Designing a minibinder for a Bacteroidota nucleoside deaminase

This site on a Bacteroidota nucleoside deaminase mixes oily and aromatic side chains with histidines and charged groups. Covering it displaces water from all of them, so a binder has to balance the gain from burying nonpolar surface against the cost of burying polar atoms. All structures and effects on binding here come from computation, with nothing measured in a laboratory.

Target sequence: MNHEKFMRHCLILGKQAMENGESPVGAIVVKNGQIVSEATELAKTNADVTCHAEIEAIRLAVKGLKTSRLDQCHLYTTHEPCIMCSYVIRHHQIQSVIYGQQVPHIGGNSSDFNILGTTKIPHWHHPPEILSGICEEECLQLSQIYLALKSKQHD

Starting binder sequence: DLEEQIRQFFYIVAKMPGGFDEKYEDKEVEKFYSQYADIDFSSLSSKEIEEILIDLIIYADKRFDEYNN

Structure prediction before any mutation:
């Protein structure tokens, strides 16, 4: 798989989210080398805390593939999924998760709350394969632009 | 912030038995969620928080089976 190509697609989505006043997060679902869904962060736009880019991309993939089982699908996202998104990822049995930037205080892989990798839940499918750091510098730069924009708004 | 992220987690776990159905309303889900409404997560260790998250997931899996059977 060409991870950098798919992550750069997520970066375009993250820039669009930021231009719309959202956190700069973009996500896609890939099956058989094809993008089956894509989404931006929409939590503010929809007034719905569950409308993270990852969850929206998963919702669209479930609809488009007409199945809740996404065990042949790969999730790409600019930011490490938080614990909420990690639960949804595990619920839908996603095969792999590829992300750029870590979120070490609440991320589902790198924080103390390893929902993405846990084997402690009875009857859960095996954890996704995880690849971090893809286009990391570009993802970090996008986050820094976003934080700078927020800082100016509070001055 | 950690508290807000945990409350978002509770919210999604409570809604998943309805399969993202916007009209899913289940008083047992609301009751389950409310038992954590007054927890001061800043007073808990990361291990204690993880145990709560795992317990919630186990409950949600049971609710999912009950709702979708």
């Amino acid at each position: 798989m060409n991870h950098e190509k798919f992550m750069r697609h997520c970066l375009i989505l993250g820039k669009q989210a930021m231009e719309n006043g959202e956190s700069p997060v973009g996500a896609i679902v890939v099956k058989n080398g094809q993008i089956v869904s894509e989404a931006t962060e929409l939590a503010k736009t929809n007034a719905d805390v569950t409308c993270h880019a990852e969850i929206e991309a998963i919702r669209l993939a479930v609809k488009g593939l007409k199945t809740s089982r996404l065990d042949q699908c790969h999730l790409y996202t600019t930011h490490e999924p938080c614990i909420m998104c990690s639960y949804v990822i595990r619920h839908h049995q996603i095969q792999s998760v590829i992300y750029g930037q870590q979120v070490p205080h609440i991320g589902g892989n790198s924080s103390d709350f390893n929902i993405l990798g846990t084997t402690k839940i009875p009857h859960w499918h095996h954890p996704p394969e995880i690849l971090s750091g893809i286009c990391e510098e570009e993802c970090l730069q996008l986050s820094q632009i976003y934080l700078a924009l927020k800082s100016k708004q509070h001055d | 912030d950690l508290e807000e992220q945990i409350r978002q987690f509770f919210y999604i776990v409570a809604k998943m038995p309805g399969g993202f159905d916007e009209k899913y309303e289940d008083k047992e889900v609301e009751k389950f969620y409310s038992q954590y409404a007054d927890i001061d997560f800043s007073s808990l260790s990361s291990k204690e928080i993880e145990e709560i998250l795992i317990d919630l997931i186990i409950y949600a899996d049971k609710r999912f089976d009950e709702y979708n059977n």

The 69-residue minibinder meets the target with its first and third helices and a loop. Each step makes mutations in the working design, meaning the best binder so far, and is judged against it.

Step 1. What happens with I12→M in the first helix and F20→Q in the loop?

Result: Predicted binding is much weaker. M12 keeps the isoleucine's contacts with target T50, M84 and V88 and adds Y87. F20 lies against target I55, R59, V88 and H92, whereas Q20 finds no lasting partner. Losing the ring is a plausible cause, though the methionine may share the cost. The starting binder remains the working design.

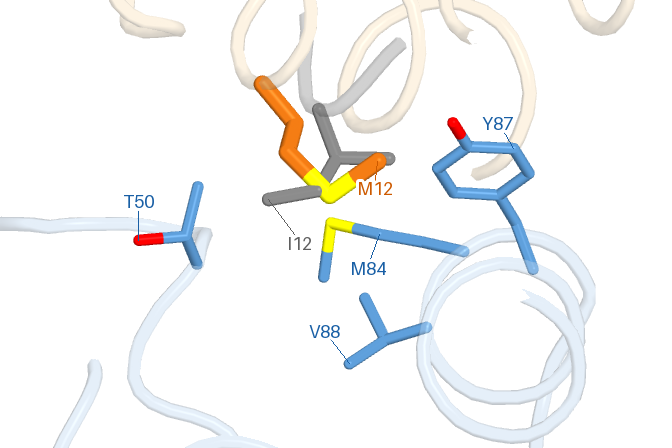
I12→M near target T50, M84, Y87 and V88, with the old side chain gray, the new one orange and target residues blue. The close-ups each come from a single predicted structure, whose polar contacts are dashed; the text follows the consensus of the predictions, so the two can differ.

Step 2. How does the binder fare with Q8→S in the first helix and F64→Y in the third?

Result: Predicted binding is essentially unchanged. Serine touches target V49 as glutamine does, and tyrosine takes over the contact with target H91. Both positions appear to tolerate a change that preserves their polar or aromatic character. Neither mutation is carried forward.

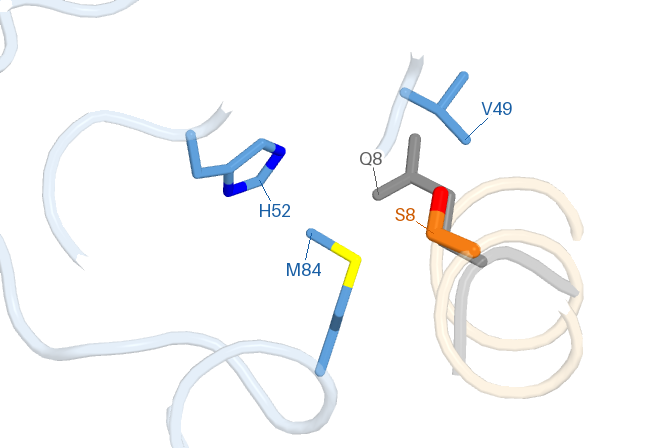
Q8→S beside target V49, H52 and M84.

Step 3. What follows from Q8→Y together with L53→E in the third helix?

Result: The pair is strongly disfavored by the calculation and is dropped. In the working design, Q8 touches target V49 and L53 rests on target F113 and I115. The variant cannot be placed reliably, so its contacts are unknown. A carboxylate facing those nonpolar residues would probably be costly, but the bulky tyrosine could also matter.

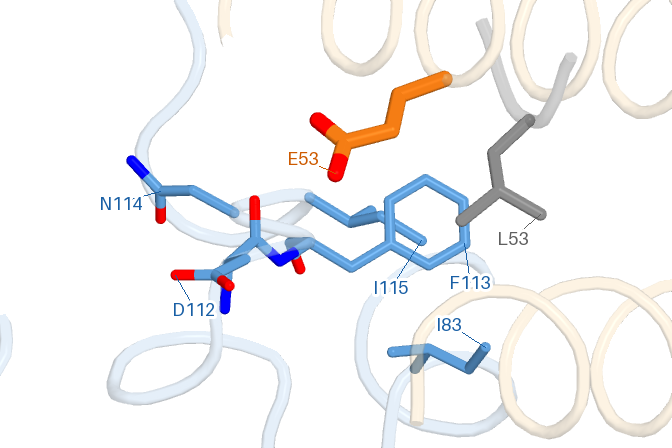
L53→E with target I83, D112, F113 and I115.

Step 4. What do two lysines do, M16→K in the first helix and L53→K?

Result: They are expected to reduce affinity greatly. M16 lies on target Y87 and H91, while K16 has no stable contact. K53 still touches target F113 and hydrogen bonds to the backbone of D112, but gives up I115, and the whole binder shifts. The hydrogen bond seems a poor trade for nonpolar packing, and the working design stands.

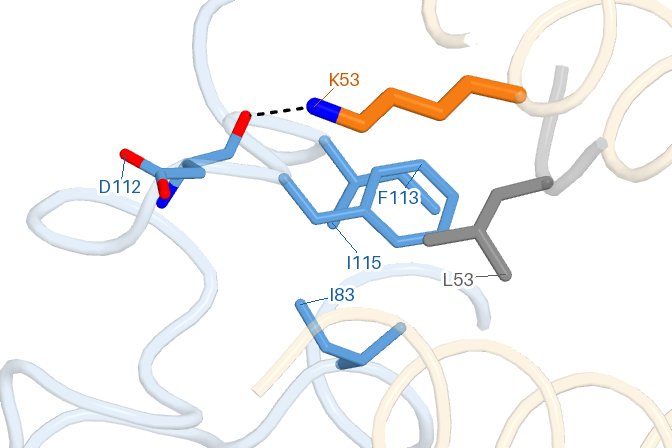
L53→K among target I83, D112, F113 and I115.

Step 5. What is the effect of I12→E with I49→V in the third helix?

Result: The combination is computed to be unfavorable and is not kept. The binder's V49 preserves the contact with target F113. E12 touches only target T50, leaving M84 and V88, which suggests that a charged group is a poor match for these oily side chains.

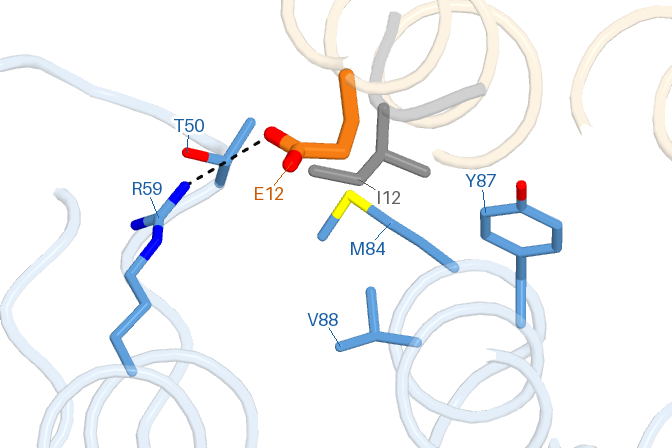
I12→E near target T50, R59, M84, Y87 and V88.

Step 6. What comes of R7→Q in the first helix and Y67→I in the third?

Result: Predicted binding is stronger, and both mutations enter the working design. Neither position has a persistent contact with the target before or after, so the contacts do not explain the gain. An effect on the binder's own fold or charge is possible.

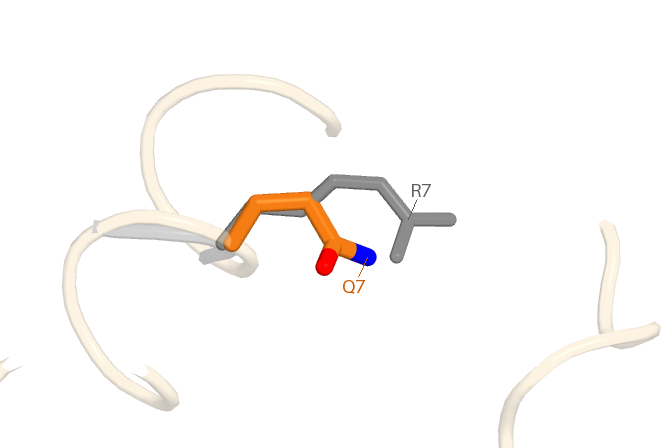
R7→Q, with no target residue near enough to draw.

Step 7. How do two tyrosines fare, I12→Y and I58→Y in the third helix?

Result: They are computed to be highly unfavorable and are discarded. Y12 retains target T50, M84 and V88 and reaches Y87, while Y58 keeps target I121 but exchanges P122 for H123. Meanwhile binder V13 and M16 lose target Y87, and M16 also loses H91. The larger rings may make room for themselves at the expense of nearby packing.

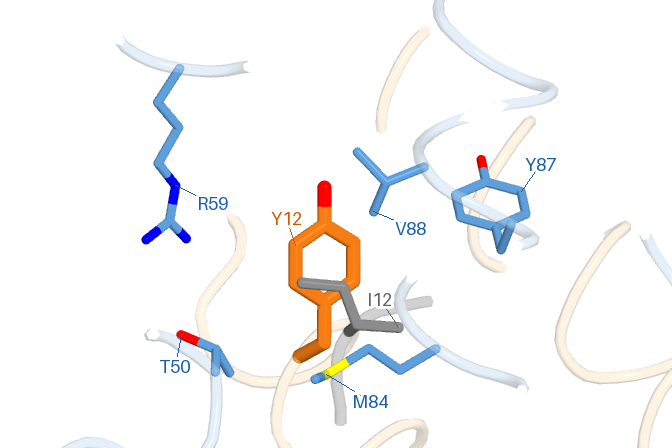
I12→Y beside target T50, R59, M84, Y87 and V88.

Step 8. What happens when F9→K in the first helix accompanies I58→V?

Result: Predicted binding is far weaker, and neither is adopted. In the working design, F9 sits against target I83 and Y87, and I58 against target I121 and P122. No dependable arrangement emerges for the variant. A charge in place of the ring is the more drastic change, although trimming the isoleucine may contribute.

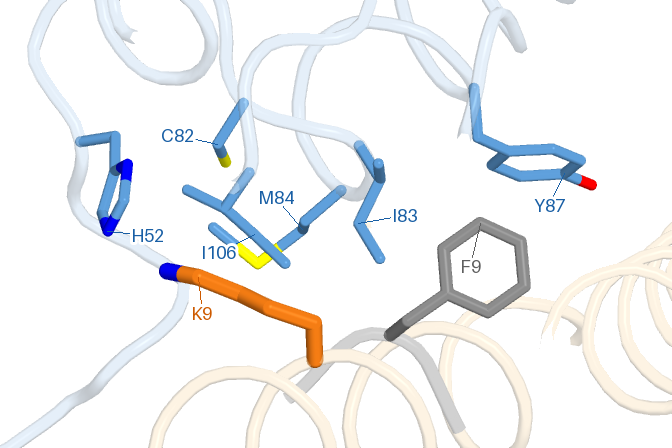
F9→K with target H52, I83, M84, Y87 and I106.

Step 9. What do S46→Y and D61→W, both in the third helix, bring?

Result: A large reduction in affinity is expected, so the working design stays. S46 hydrogen bonds to target D112, and D61 to target W124. The aromatic replacements still touch these partners, with W61 also reaching target H123, but both hydrogen bonds disappear. Added bulk apparently fails to make up for well-placed polar groups.

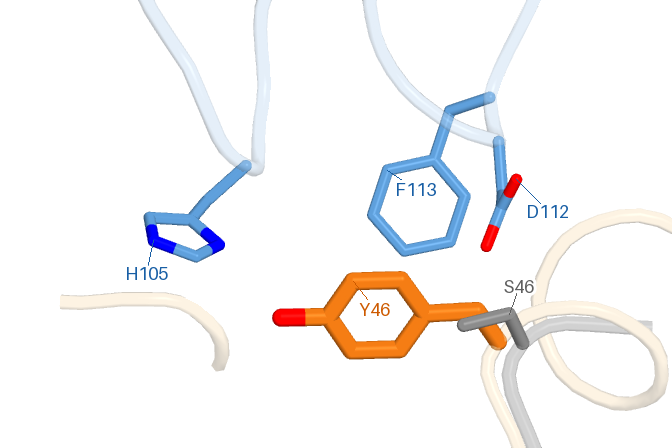
S46→Y near target H105, D112 and F113.

Step 10. How does the design respond to F20→A plus A60→R in the third helix?

Result: The calculation strongly disfavors the pair, which is set aside. In the current working design, F20 lies against target V88 and H92. A20 instead touches target R59 and makes a backbone hydrogen bond to H92. Binder position 60 only grazes target Y87 as either residue. As in step 1, the missing ring is a likely cause, but its effect is not isolated.

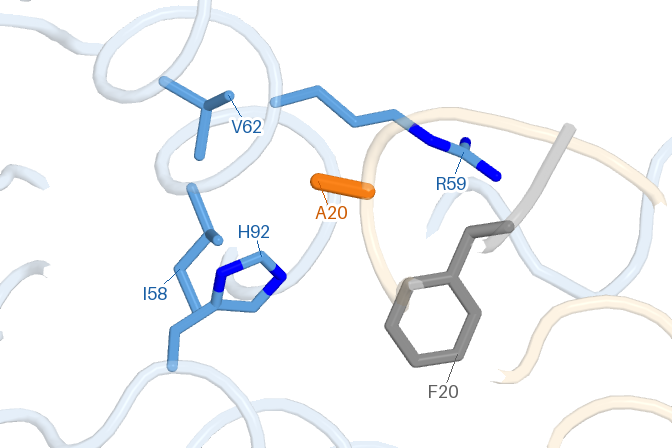
F20→A with target I58, R59, V62 and H92, the old binder superimposed on the new pose.

Step 11. What is the outcome of L53→V with F64→Q?

Result: Predicted binding weakens sharply, and both are rejected. The shorter V53 keeps target I115 but no longer reaches F113, and Q64 only brushes target H91, where the phenylalanine rests. Valine is still nonpolar, so reach may matter at position 53 as well as chemistry, though the lost ring could also account for the decline.

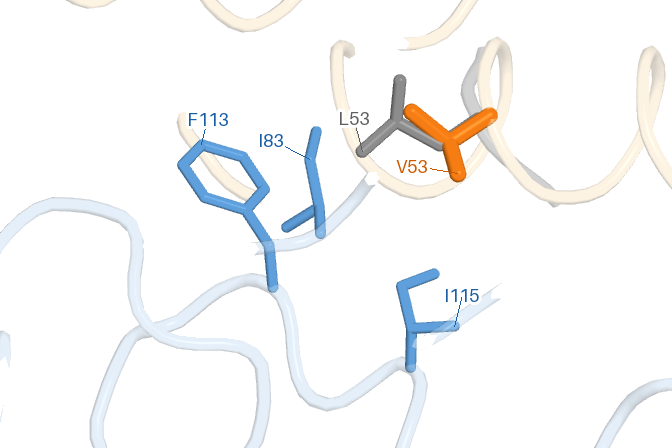
L53→V beside target I83, F113 and I115.

Step 12. What happens with Q7→R and, in the third helix, R63→K?

Result: The pair is expected to reduce affinity and is not retained. Neither position steadily engages the target in either form, leaving no clear explanation in the contacts. The outcome fits a preference for glutamine at position 7, but here and in step 6 a second mutation prevents a firm conclusion.

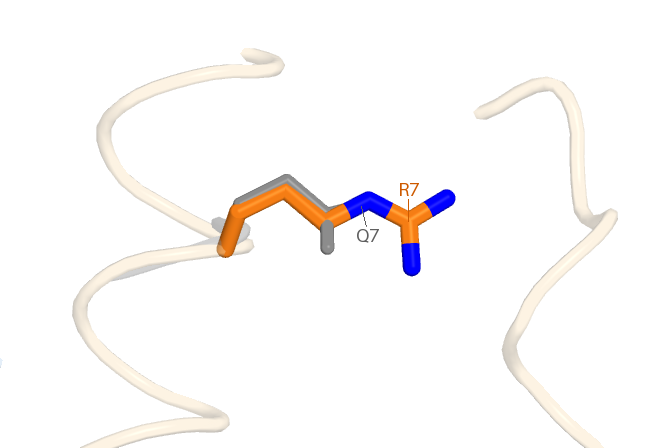
Q7→R, with no target residue within drawing distance.

Step 13. What about I12→H combined with E50→D in the third helix?

Result: This variant is computed to be very unfavorable and goes no further. D50 preserves the glutamate's salt bridge to target K120. H12 keeps target T50 and M84 but trades V88 for V49, and binder Y11 loses target V49 and T50. The polar ring may unsettle packing along the first helix, though the shorter acid is not cleared of a role.

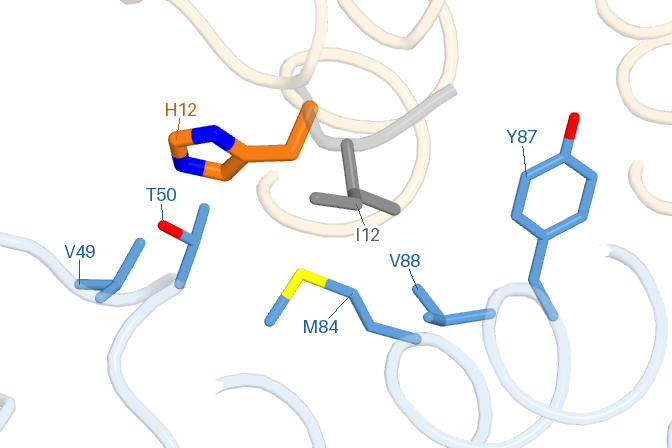
I12→H among target V49, T50, M84, Y87 and V88.

Step 14. What do adjacent acids in the third helix, I57→D and I58→E, do?

Result: They are heavily disfavored by the calculation, and the isoleucines stay. I57 nestles against target Y87, I121 and W124, and I58 against target I121 and P122. The variant has no trustworthy bound structure. Two carboxylates would presumably pay a steep price for shedding water against this largely nonpolar patch.

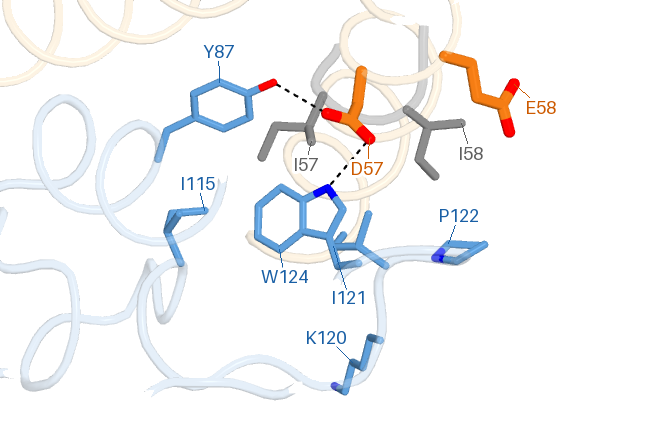
I57→D and I58→E with target Y87, I115, K120, I121, P122 and W124.

Step 15. How does F9→V fare alongside A60→Y?

Result: Affinity is expected to fall substantially, so the pair is dropped. V9 holds target I83 but loses Y87, and Y60, like the alanine, merely skims target Y87. Together with step 8, this suggests that position 9 benefits from a large nonpolar side chain, which a ring at position 60 does not replace.

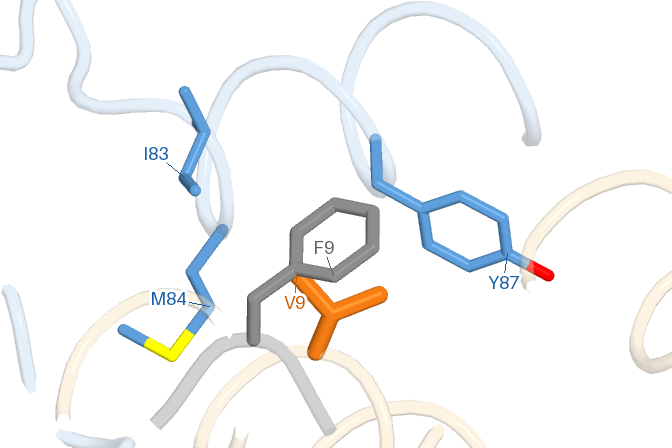
F9→V near target I83, M84 and Y87.

Step 16. What follows from D1→N at the amino terminus and Q5→H in the first helix?

Result: The pair is expected to enhance affinity, and both are kept. Position 1 has no lasting target contact either way, and H5 touches target I106 as glutamine does. Farther off, binder F20 gains a backbone hydrogen bond to target R59 and a contact with target Y87. Better seating of the loop may underlie the gain, but neither mutation can be credited alone.

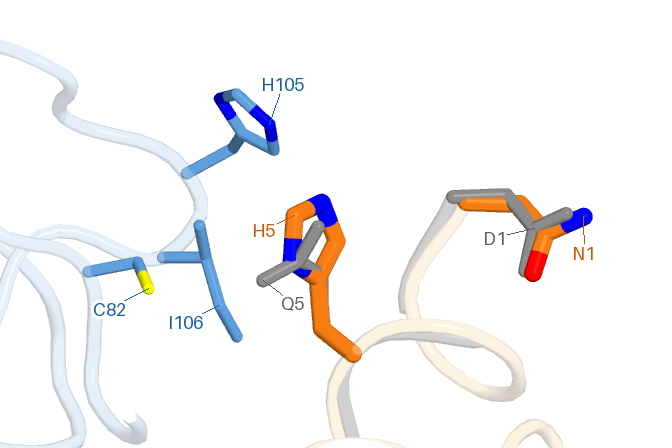
Q5→H and D1→N with target C82, H105 and I106.

The best design overall carries D1→N, Q5→H, R7→Q and Y67→I. Its predicted binding is much stronger than that of the starting binder, and its interface is modelled with confidence.

Final binder sequence: NLEEHIQQFFYIVAKMPGGFDEKYEDKEVEKFYSQYADIDFSSLSSKEIEEILIDLIIYADKRFDEINN

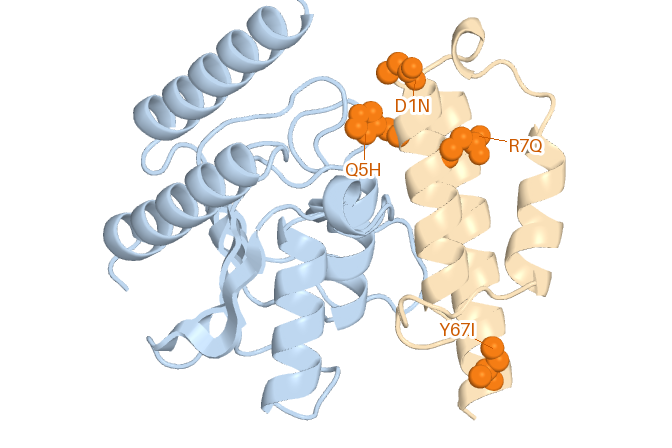
The final complex, with the target pale blue, the binder pale orange and side chains that differ from the start as orange spheres.

For this target, the predictions favor a closely fitted nonpolar interface. On the binder's first helix, that means phenylalanine at 9 against target I83 and Y87, isoleucine at 12 against T50, M84 and V88, and methionine at 16 against Y87 and H91. The loop supplies the F20 ring beside target V88 and H92. On the third helix, leucine at 53 reaches target F113, while isoleucines at 57 and 58 cover the patch around target I121. Polar partners complete the fit, with binder S46 hydrogen bonding to target D112, binder D61 hydrogen bonding to target W124, and binder E50 pairing with target K120.

Because mutations come in pairs, these preferences for single positions are inferences. The predictions argue against charges at the nonpolar positions, smaller side chains at 9, 20 or 53, rings at 12, and aromatic bulk in place of the hydrogen bonds at 46 and 61. They tolerate mild changes at 8 and 64, and they favor leaving the central contacts intact while varying residues at the rim or away from the target.